Researcher: This target, a SET domain-containing protein from Melampsora larici-populina, poses a mixed problem: greasy, partly aromatic helix surface lies beside acidic loops. A binder must cover the first without wasting the charges of the second. The sequences are these.

Target: MTMMMNAINYTPSHPDQFQIEWGPEGTYASRLISLESFAPDSILATLGPETILTETKAYTSIQFKEETPTDRLIHLELNSDLVYINHSCEPNVSFVLENGIVGRDQHQWVLKSLCEIKKGQPLTFAYFSTEWEMTQPFDCQCQSKKCLGRIEGAKFMDESILSNENLMNIFWILDFDQQKGILLTII

Starting binder, a 63-residue minibinder: SVQKLRRQLEELEAELNSGDYSRRQQMRMIIRFVFQVIKENPGGLSEEERRELRDFVEDWAAQ

Predicted starting complex, target first:
């Protein structure tokens, strides 16, 4: 499934690694294509200074809990070609958003491959890995045999699905009691 | 093995106690540890290993 991106001025942000394959005008068919091959567990990109925090949830943002005294839940605007990465229930990349503060540490936050990626392959990540409860749920069209159908955010998923290490980002946005409960379930 | 897991848990506990980590930071460290243990044991954990992990998490959470 391709999400429509309305608010981003698109000078190519990663011209050596990725290319946008534009879909028909007025559709959500655009996708981000890898220009390189990557082995599993490779870093494809780091989040740079163009990635900014916002208090407002948007289609182009991902959720993050900043490591401050308040541990507030925030949203990151990617402001790059990475916004064109579509959803798949069987994704080939994941955002790794660990520890830190926006403005100081986002270079430690990366897009990482979950499997081998070949030149020309479209990139996908699981949108529910970065969203607890989505503002705009949708019916997934990824066509994977493991497709979950309706995508509404991690809140509505079976806990057995959350035991996948590729979905660890969800733990970072949960509160303490939710983290403990799910952790004890997956052990 | 259970022996390996116990050594790993002792190391984790020492690290949790050695720094000025908040409870939330400690929880993140524990979550990473558990996922790493699961990754290292793709065939699954024994019942004794699972009990060790659950007891550790429960004891830590009760503090």
């Amino acid at each position: 499934m391709t999400m429509m991106m309305n608010a981003i001025n698109y000078t190519p942000s990663h011209p050596d690694q990725f290319q946008i394959e534009w879909g028909p005008e007025g559709t959500y068919a655009s996708r981000l294509i890898s220009l390189e091959s990557f082995a599993p567990d490779s870093i494809l990109a780091t989040l740079g200074p163009e990635t900014i925090l916002t208090e407002t949830k948007a289609y182009t943002s991902i959720q993050f809990k900043e490591e401050t005294p308040t541990d507030r839940l925030i949203h990151l605007e990617l402001n790059s070609d990475l916004v064109y990465i579509n959803h798949s229930c069987e994704p080939n990349v994941s955002f790794v958003l660990e520890n830190g503060i926006v403005g100081r540490d986002q270079h430690q936050w990366v897009l990482k491959s979950l499997c081998e990626i070949k030149k020309g392959q479209p990139l996908t990540f699981a949108y529910f890995s970065t969203e607890w409860e989505m503002t705009q749920p949708f019916d997934c069209q990824c066509q994977s045999k493991k497709c979950l159908g309706r995508i509404e955010g991690a809140k509505f998923m079976d806990e057995s699905i959350l035991s996948n290490e590729n979905l660890m980002n969800i733990f970072w946005i949960l509160d303490f009691d939710q983290q403990k409960g799910i952790l004890l379930t997956i052990i | 093995s259970v022996q390996k897991l116990r050594r790993q848990l002792e190391e984790l506990e020492a690290e949790l106690n050695s720094g000025d980590y908040s409870r939330r930071q400690q929880m993140r460290m524990i979550i990473r540890f558990v996922f790493q243990v699961i990754k290292e044991n793709p065939g699954g954990l024994s019942e004794e290993e699972r009990r060790e992990l659950r007891d550790f998490v429960e004891d830590w959470a009760a503090q």

Which parts of the binder face which parts of the site?

Modeller: Binder helix 2 crosses target Phe171, Trp172, Phe176 and Gln179, with target Asp71 and Glu98 at its edge. Binder helix 3 covers target Leu184 and Ile187. Everything here is computed: the structures are predictions, and a modelled interface score, not a laboratory assay, ranks each design.

Researcher: Round 1 takes two mutations, Ile31→Thr in helix 2 and Glu58→Gln in helix 3. What does a smaller, more polar residue 31 do?

Modeller: Predicted binding is essentially unchanged, so the start remains the running best. Ile31 packs on target Phe171, Trp172, Gln179 and Leu183; Thr31 keeps Phe171 and hydrogen-bonds to Gln179. Residue 58 rests on target Leu184 either way. The new polar contact may offset the lost nonpolar ones.

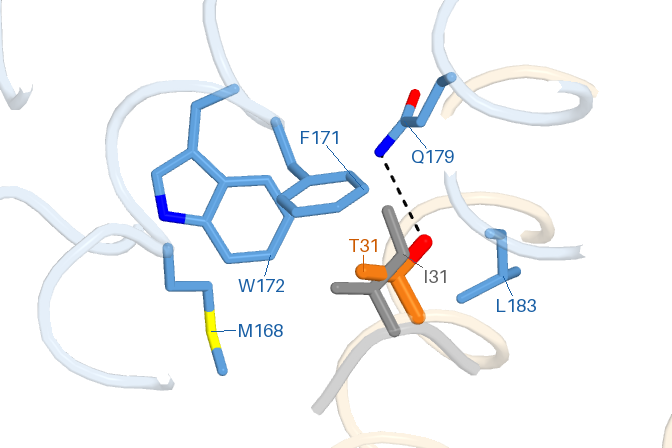
Ile31→Thr, with the old side chain gray, the new one orange, and target Met168, Phe171, Trp172, Gln179 and Leu183 blue. The close-ups each come from a single predicted structure, whose polar contacts are dashed; the text counts only contacts that most of the models share.

Researcher: Round 2 returns to the start and pairs Ile30→Thr with Val34→Phe, both in helix 2. Is there room for the larger ring?

Modeller: The pair is inferior by the score and is dropped. Val34 packs on target Leu183 and Ile187, while Ile30 only grazes Leu183. Neither replacement has a reliably predicted position. Phe's extra bulk may fit poorly, but the two effects cannot be separated.

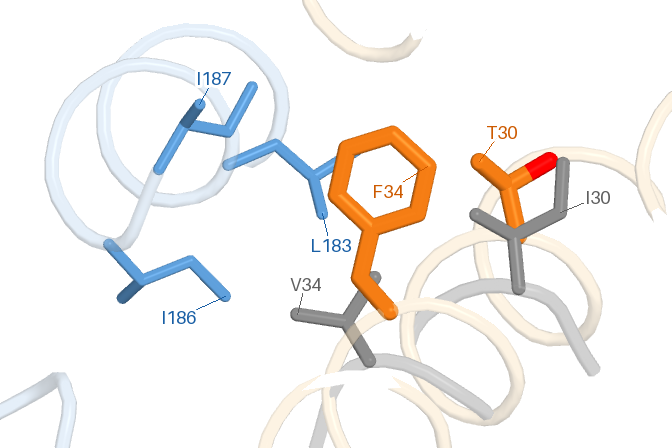
Val34→Phe and Ile30→Thr near target Leu183, Ile186 and Ile187.

Researcher: Round 3 is Arg28→Asn, in helix 2. It trades a long cation for a short, neutral amide. Does that pay?

Modeller: It is expected to enhance affinity, and Asn28 joins the running best. Arg28 packs on target Trp172; Asn28 keeps that contact and adds a hydrogen bond to target Gln179. An amide suits this polar neighbor, which plausibly helps.

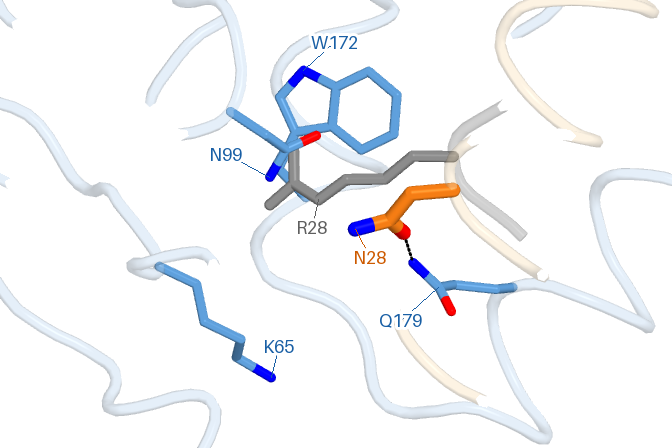
Arg28→Asn near target Lys65, Asn99, Trp172 and Gln179.

Researcher: Round 4 is Arg50→Lys, in helix 3. Does the type of cation matter?

Modeller: Not noticeably: the score is level, and Arg50 stays. Both side chains pack on target Ile187. Both are long and positively charged, which may be why the swap is neutral.

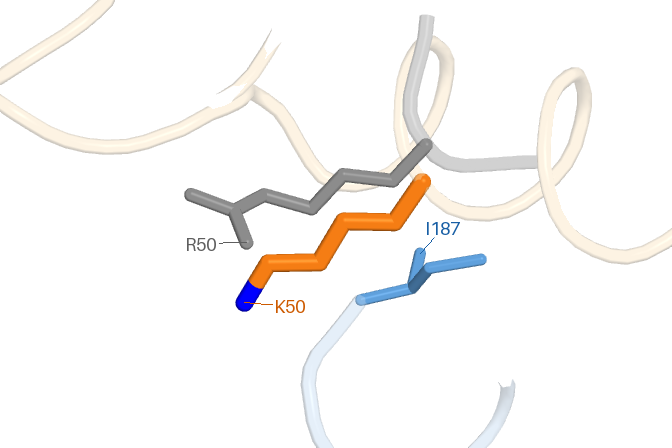
Arg50→Lys beside target Ile187.

Researcher: Round 5 goes back to position 31 with Ile31→Leu, a change of shape more than of polarity. How does it fare?

Modeller: It is expected to reduce affinity, so Ile31 stays. Leu31 touches target Met168 and Phe171 but loses Trp172, Gln179 and Leu183. Binder Arg24 also shifts from target Asp71 toward Glu67. Since Leu is as greasy as Ile, the altered shape is the likelier problem.

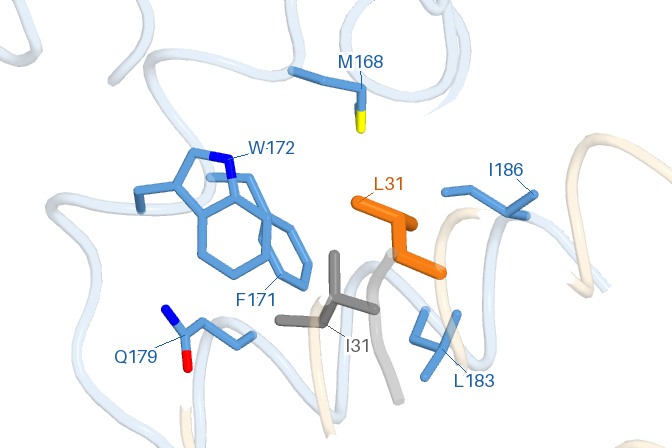
Ile31→Leu near target Met168, Phe171, Trp172, Gln179, Leu183 and Ile186.

Researcher: Round 6 joins Ile31→Thr with Arg32→Lys, next to each other in helix 2. What happens with Asn28 already present?

Modeller: The pair is superior by the score, and both mutations enter the running best. Thr31 packs on target Phe171 and Trp172 and hydrogen-bonds to Gln179, giving up Leu183. Lys32 keeps Arg32's salt bridge with target Glu98 and its packing on Trp172, and also packs on Glu98. Polar and charged partners are both served, though neither mutation can claim the gain.

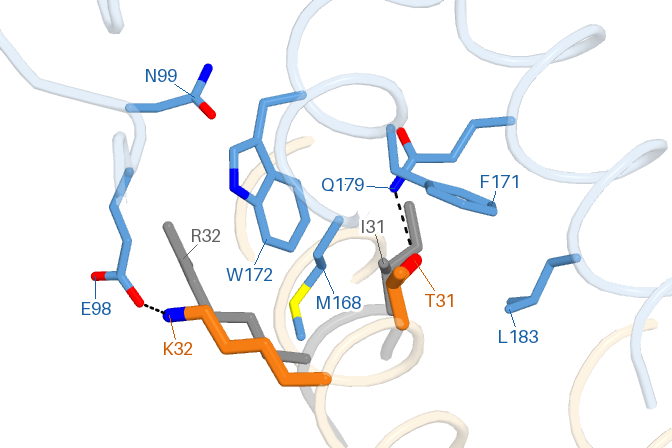
Ile31→Thr and Arg32→Lys near target Glu98, Asn99, Met168, Phe171, Trp172, Gln179 and Leu183.

Researcher: Round 7 combines Gln25→Tyr in helix 2 with Val57→Leu in helix 3. Does more side chain mean more binding?

Modeller: No, predicted binding is greatly reduced, and the pair is rejected. Tyr25 still packs on target Glu67 but loses Gln25's hydrogen bond to it. Leu57 keeps Leu183 and Leu184 and adds Lys180. Elsewhere, Arg50 loses its hydrogen bond to the backbone of target Ile187. The lost polar contacts may contribute, but they hardly explain so large a drop.

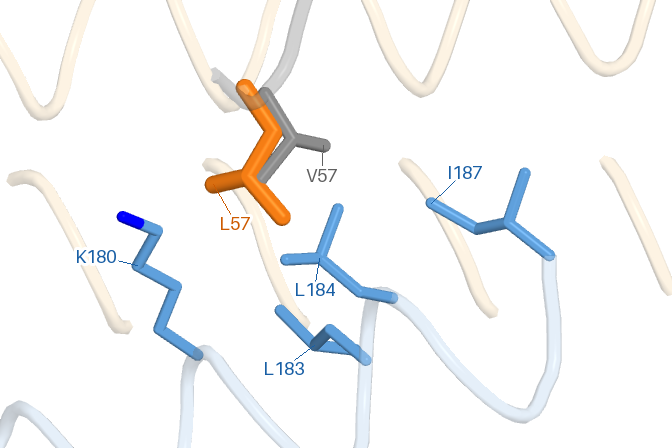
Val57→Leu near target Lys180, Leu183, Leu184 and Ile187.

Researcher: Round 8 is Ile38→Val, in helix 2, which removes a single carbon. Is that noticed?

Modeller: Strongly: it is far inferior by the score, and Ile38 stays. Ile38 packs on target Ile186, which Val38 scarcely reaches. The shorter side chain probably covers less nonpolar surface, yet the size of the penalty exceeds what this contact explains.

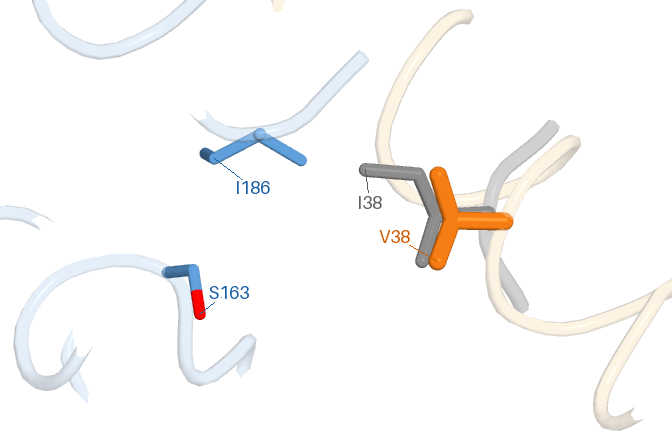
Ile38→Val near target Ser163 and Ile186.

Researcher: Round 9 is Arg24→Leu, in helix 2. Can a nonpolar residue replace this cation?

Modeller: Predicted binding is unchanged, so Arg24 is kept. Arg24 packs on target Asp71 and hydrogen-bonds to Gln179 and the backbone of Leu174, but sits close to the like charge of Lys65. Leu24 packs on Asp71 and Asn99. Relief from that repulsion may balance the lost hydrogen bonds.

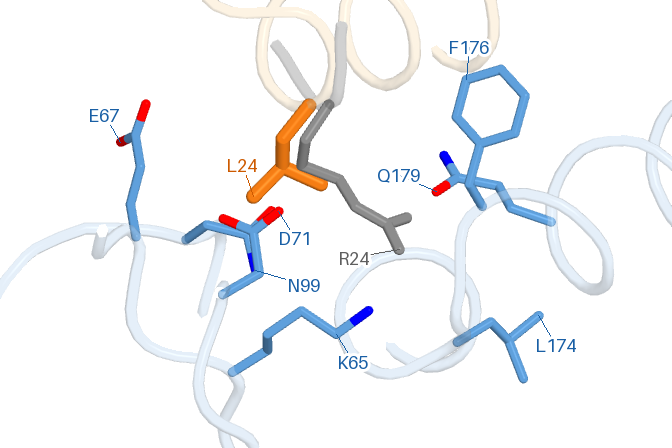
Arg24→Leu near target Lys65, Glu67, Asp71, Asn99, Leu174, Phe176 and Gln179.

Researcher: Round 10 is Arg50→Tyr, in helix 3. Can an aromatic ring do the cation's work?

Modeller: It is expected to reduce affinity sharply, and Arg50 remains. Arg50 packs on target Ile187 and hydrogen-bonds to its backbone. Tyr50 has no dependable predicted placement, so neither contact can be counted on. Tyr also lacks the positive charge that Arg and Lys share here.

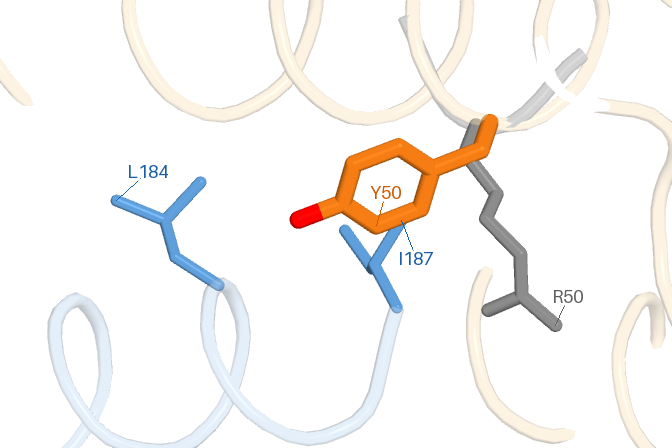
Arg50→Tyr, with the variant laid onto the earlier design's pose, near target Leu184 and Ile187.

Researcher: Round 11 is Asp20→Lys, in the loop before helix 2. It reverses a charge; does the target feel it?

Modeller: Apparently so: predicted binding is improved, and Lys20 is carried forward. Neither Asp20 nor Lys20 holds a steady target contact. Nearby, binder Ser22 gains a hydrogen bond to target Glu67 and Arg24 packs on Asn99, while Lys32 loses its packing on Glu98. A positive charge may suit the acidic loops at longer range, but direct contacts do not show why.

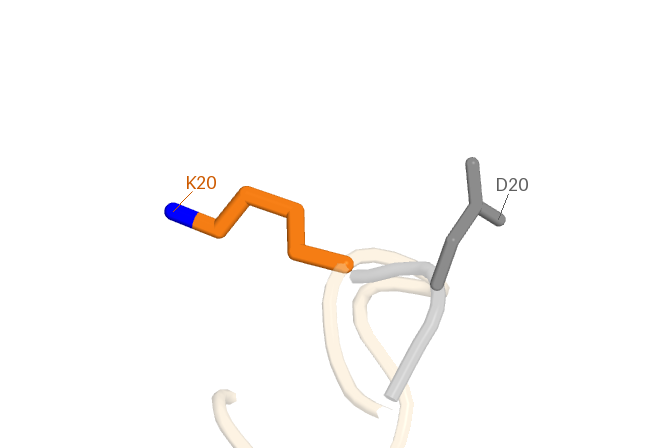
Asp20→Lys, with no target residue close enough to be drawn.

Researcher: Round 12 makes helix 3 greasier with Arg54→Ile and Ala61→Leu. Does that help?

Modeller: The score barely moves, and neither mutation is kept. Ile54 still packs on target Leu184 and Ile187 but loses Arg54's hydrogen bond to the backbone of Ile187. Leu61 packs on target Lys180, which Ala61 hardly meets. Added nonpolar contact may compensate for the missing hydrogen bond.

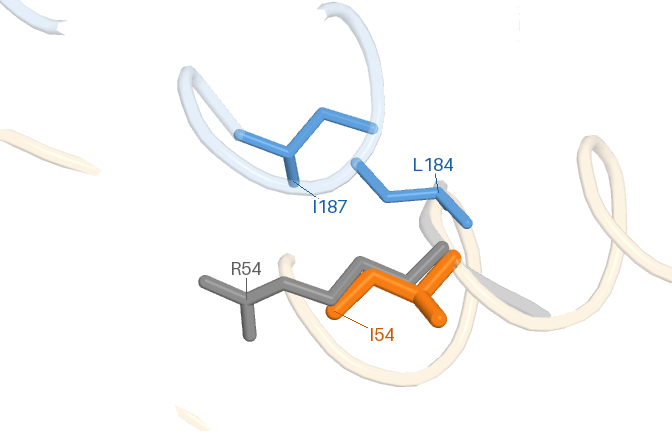
Arg54→Ile near target Leu184 and Ile187.

Researcher: Round 13 puts two lysines into helix 2, Gln25→Lys and Ile38→Lys. What do they bring?

Modeller: Together they are superior by the score, and both join the running best. Gln25 packs on and hydrogen-bonds to target Glu67; Lys25 only skims Glu67, Asn99 and Gln108. Lys38 exchanges Ile38's packing on target Ile186 for a hydrogen bond to its backbone. Positive charge near Glu67 may help, but the two contributions remain unseparated.

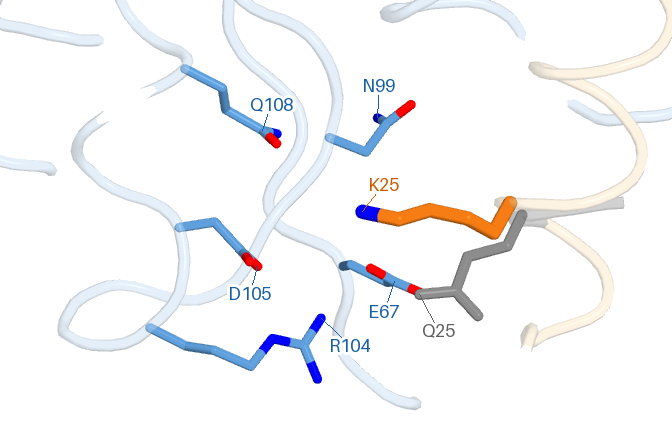
Gln25→Lys near target Glu67, Asn99, Arg104, Asp105 and Gln108.

Researcher: Round 14 pairs Arg24→Val with Asn28→Asp, both in helix 2. How does losing one positive charge and gaining a negative one play out?

Modeller: Predicted binding falls heavily, and the pair is discarded. Arg24 has a salt bridge with target Asp71, packs on Phe176, and hydrogen-bonds to Gln179 and the backbone of Leu174; Val24 retains only its packing on Asn99. Asn28 hydrogen-bonds to target Glu98, Asn99 and Gln179, whereas Asp28 keeps only the Asn99 bond, plus packing on Trp172. Asp's negative charge is likely unwelcome near Glu98, though the blame cannot be divided.

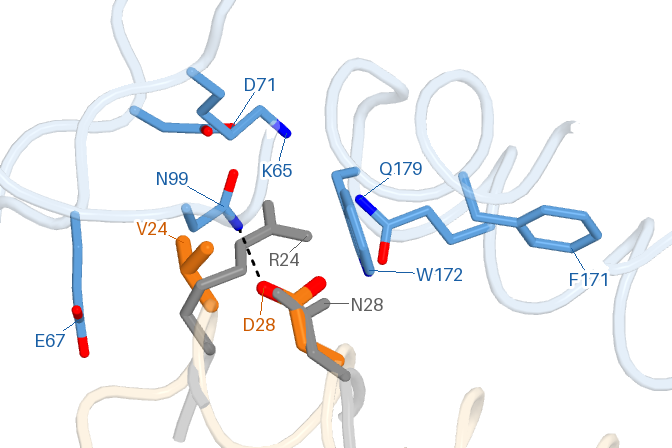
Arg24→Val and Asn28→Asp near target Lys65, Glu67, Asp71, Asn99, Phe171, Trp172 and Gln179.

Researcher: Round 15 combines Asn28→Arg with Arg50→Lys. Is the original Arg28 acceptable in this improved setting?

Modeller: Not in this pairing, which is far inferior by the score; Asn28 and Arg50 stay. Arg28 packs on target Trp172 but loses all three of Asn28's hydrogen bonds. Lys50 still packs on target Ile187 without the hydrogen bond to its backbone. Because Arg50→Lys alone was neutral earlier, position 28 is the stronger suspect, not a proven one.

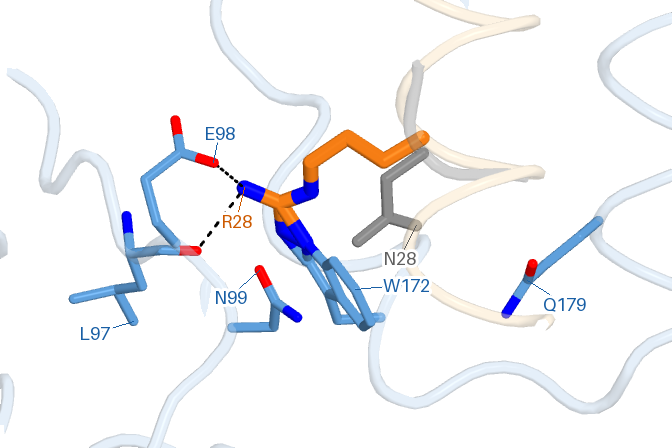
Asn28→Arg near target Leu97, Glu98, Asn99, Trp172 and Gln179.

Researcher: Round 16 is Leu53→Arg, in helix 3. Can a cation sit where Leu does?

Modeller: It is expected to reduce affinity, so Leu53 stays. Both residues pack on target Ile187, but around Arg53 the binder's Arg50 loses its packing there and Lys38 its hydrogen bond to the backbone of Ile186. A charged group probably suits nonpolar Ile187 less well than Leu.

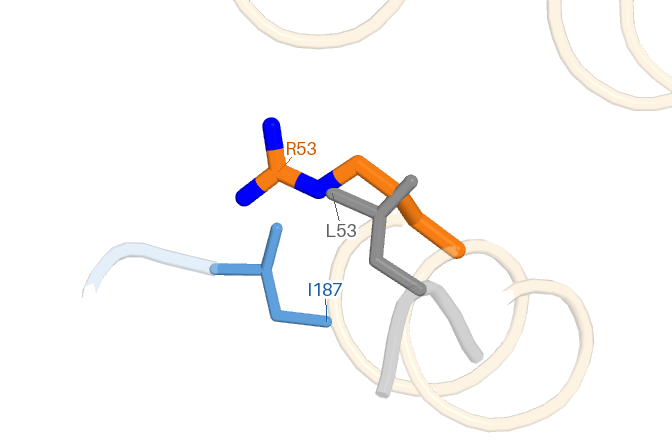
Leu53→Arg beside target Ile187.

Researcher: Round 17 keeps things nonpolar with Ile30→Leu in helix 2 and Leu53→Val in helix 3. Does the exact shape matter?

Modeller: Not detectably for this pair: predicted binding is unchanged, and the running best stands. Residue 30 still just brushes target Leu183, and Val53 still packs on Ile187. Binder Glu58 loses its salt bridge with target Lys180. Preserved nonpolar character may explain the tolerance.

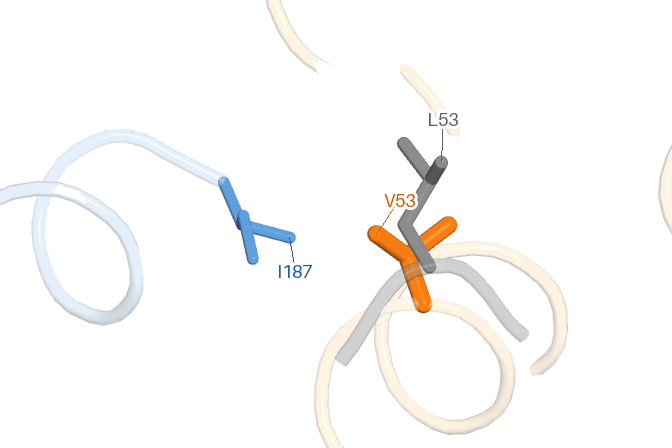
Leu53→Val beside target Ile187.

Researcher: Round 18 pairs Lys25→Gln with Asn28→Arg, restoring two starting residues in helix 2. What is the result?

Modeller: Affinity is expected to drop severely, and both reversions are refused. Gln25 makes only marginal contact with target Glu67 and Asn99. Arg28 packs on Trp172 and Asn99 and hydrogen-bonds to Asn99, but loses the bonds to Glu98 and Gln179. Those losses may matter, though the pair hides each share.

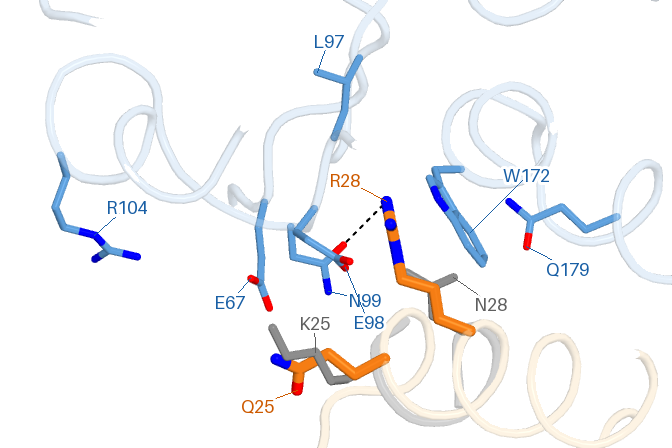
Asn28→Arg and Lys25→Gln near target Glu67, Leu97, Glu98, Asn99, Arg104, Trp172 and Gln179.

Researcher: Which design is the overall best?

Modeller: The one from round 13, carrying Lys20, Lys25, Asn28, Thr31, Lys32 and Lys38. It is predicted to be far superior to the start, with a confidently modelled interface.

Overall best binder: SVQKLRRQLEELEAELNSGKYSRRKQMNMITKFVFQVKKENPGGLSEEERRELRDFVEDWAAQ

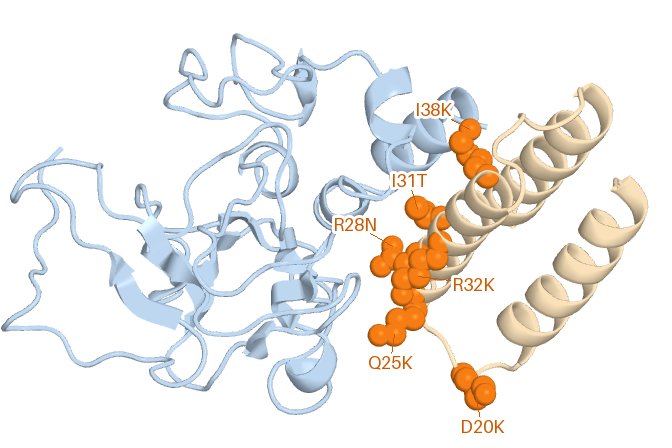
The whole final complex, target pale blue and binder pale orange, with side chains that differ from the start as orange spheres.

Researcher: What, then, does this target want from a binder?

Modeller: At position 28, the predictions favor a small neutral amide that hydrogen-bonds beside target Trp172; Asp or Arg there appears only in pairs that score far worse. Position 31 favors Thr, which meets both the aromatics and Gln179, over Leu. Lys32 answers target Glu98, and Lys at 20, 25 and 38 belongs to the best design, although only Lys20 was tested alone. Arg24 makes many contacts, yet Leu alone was tolerated there.

In helix 3, position 50 favors a long cation over Tyr, and position 53 a nonpolar residue over Arg. Val34 and Val57 cover target leucines; their larger replacements fared poorly, but only in company. Phe35 and Met27 also cover nonpolar surface in the model, but were never varied. Overall, the predictions favor greasy contacts on the target's helices, positive charge toward its acidic loops, and caution with bulk or negative charge in helix 2.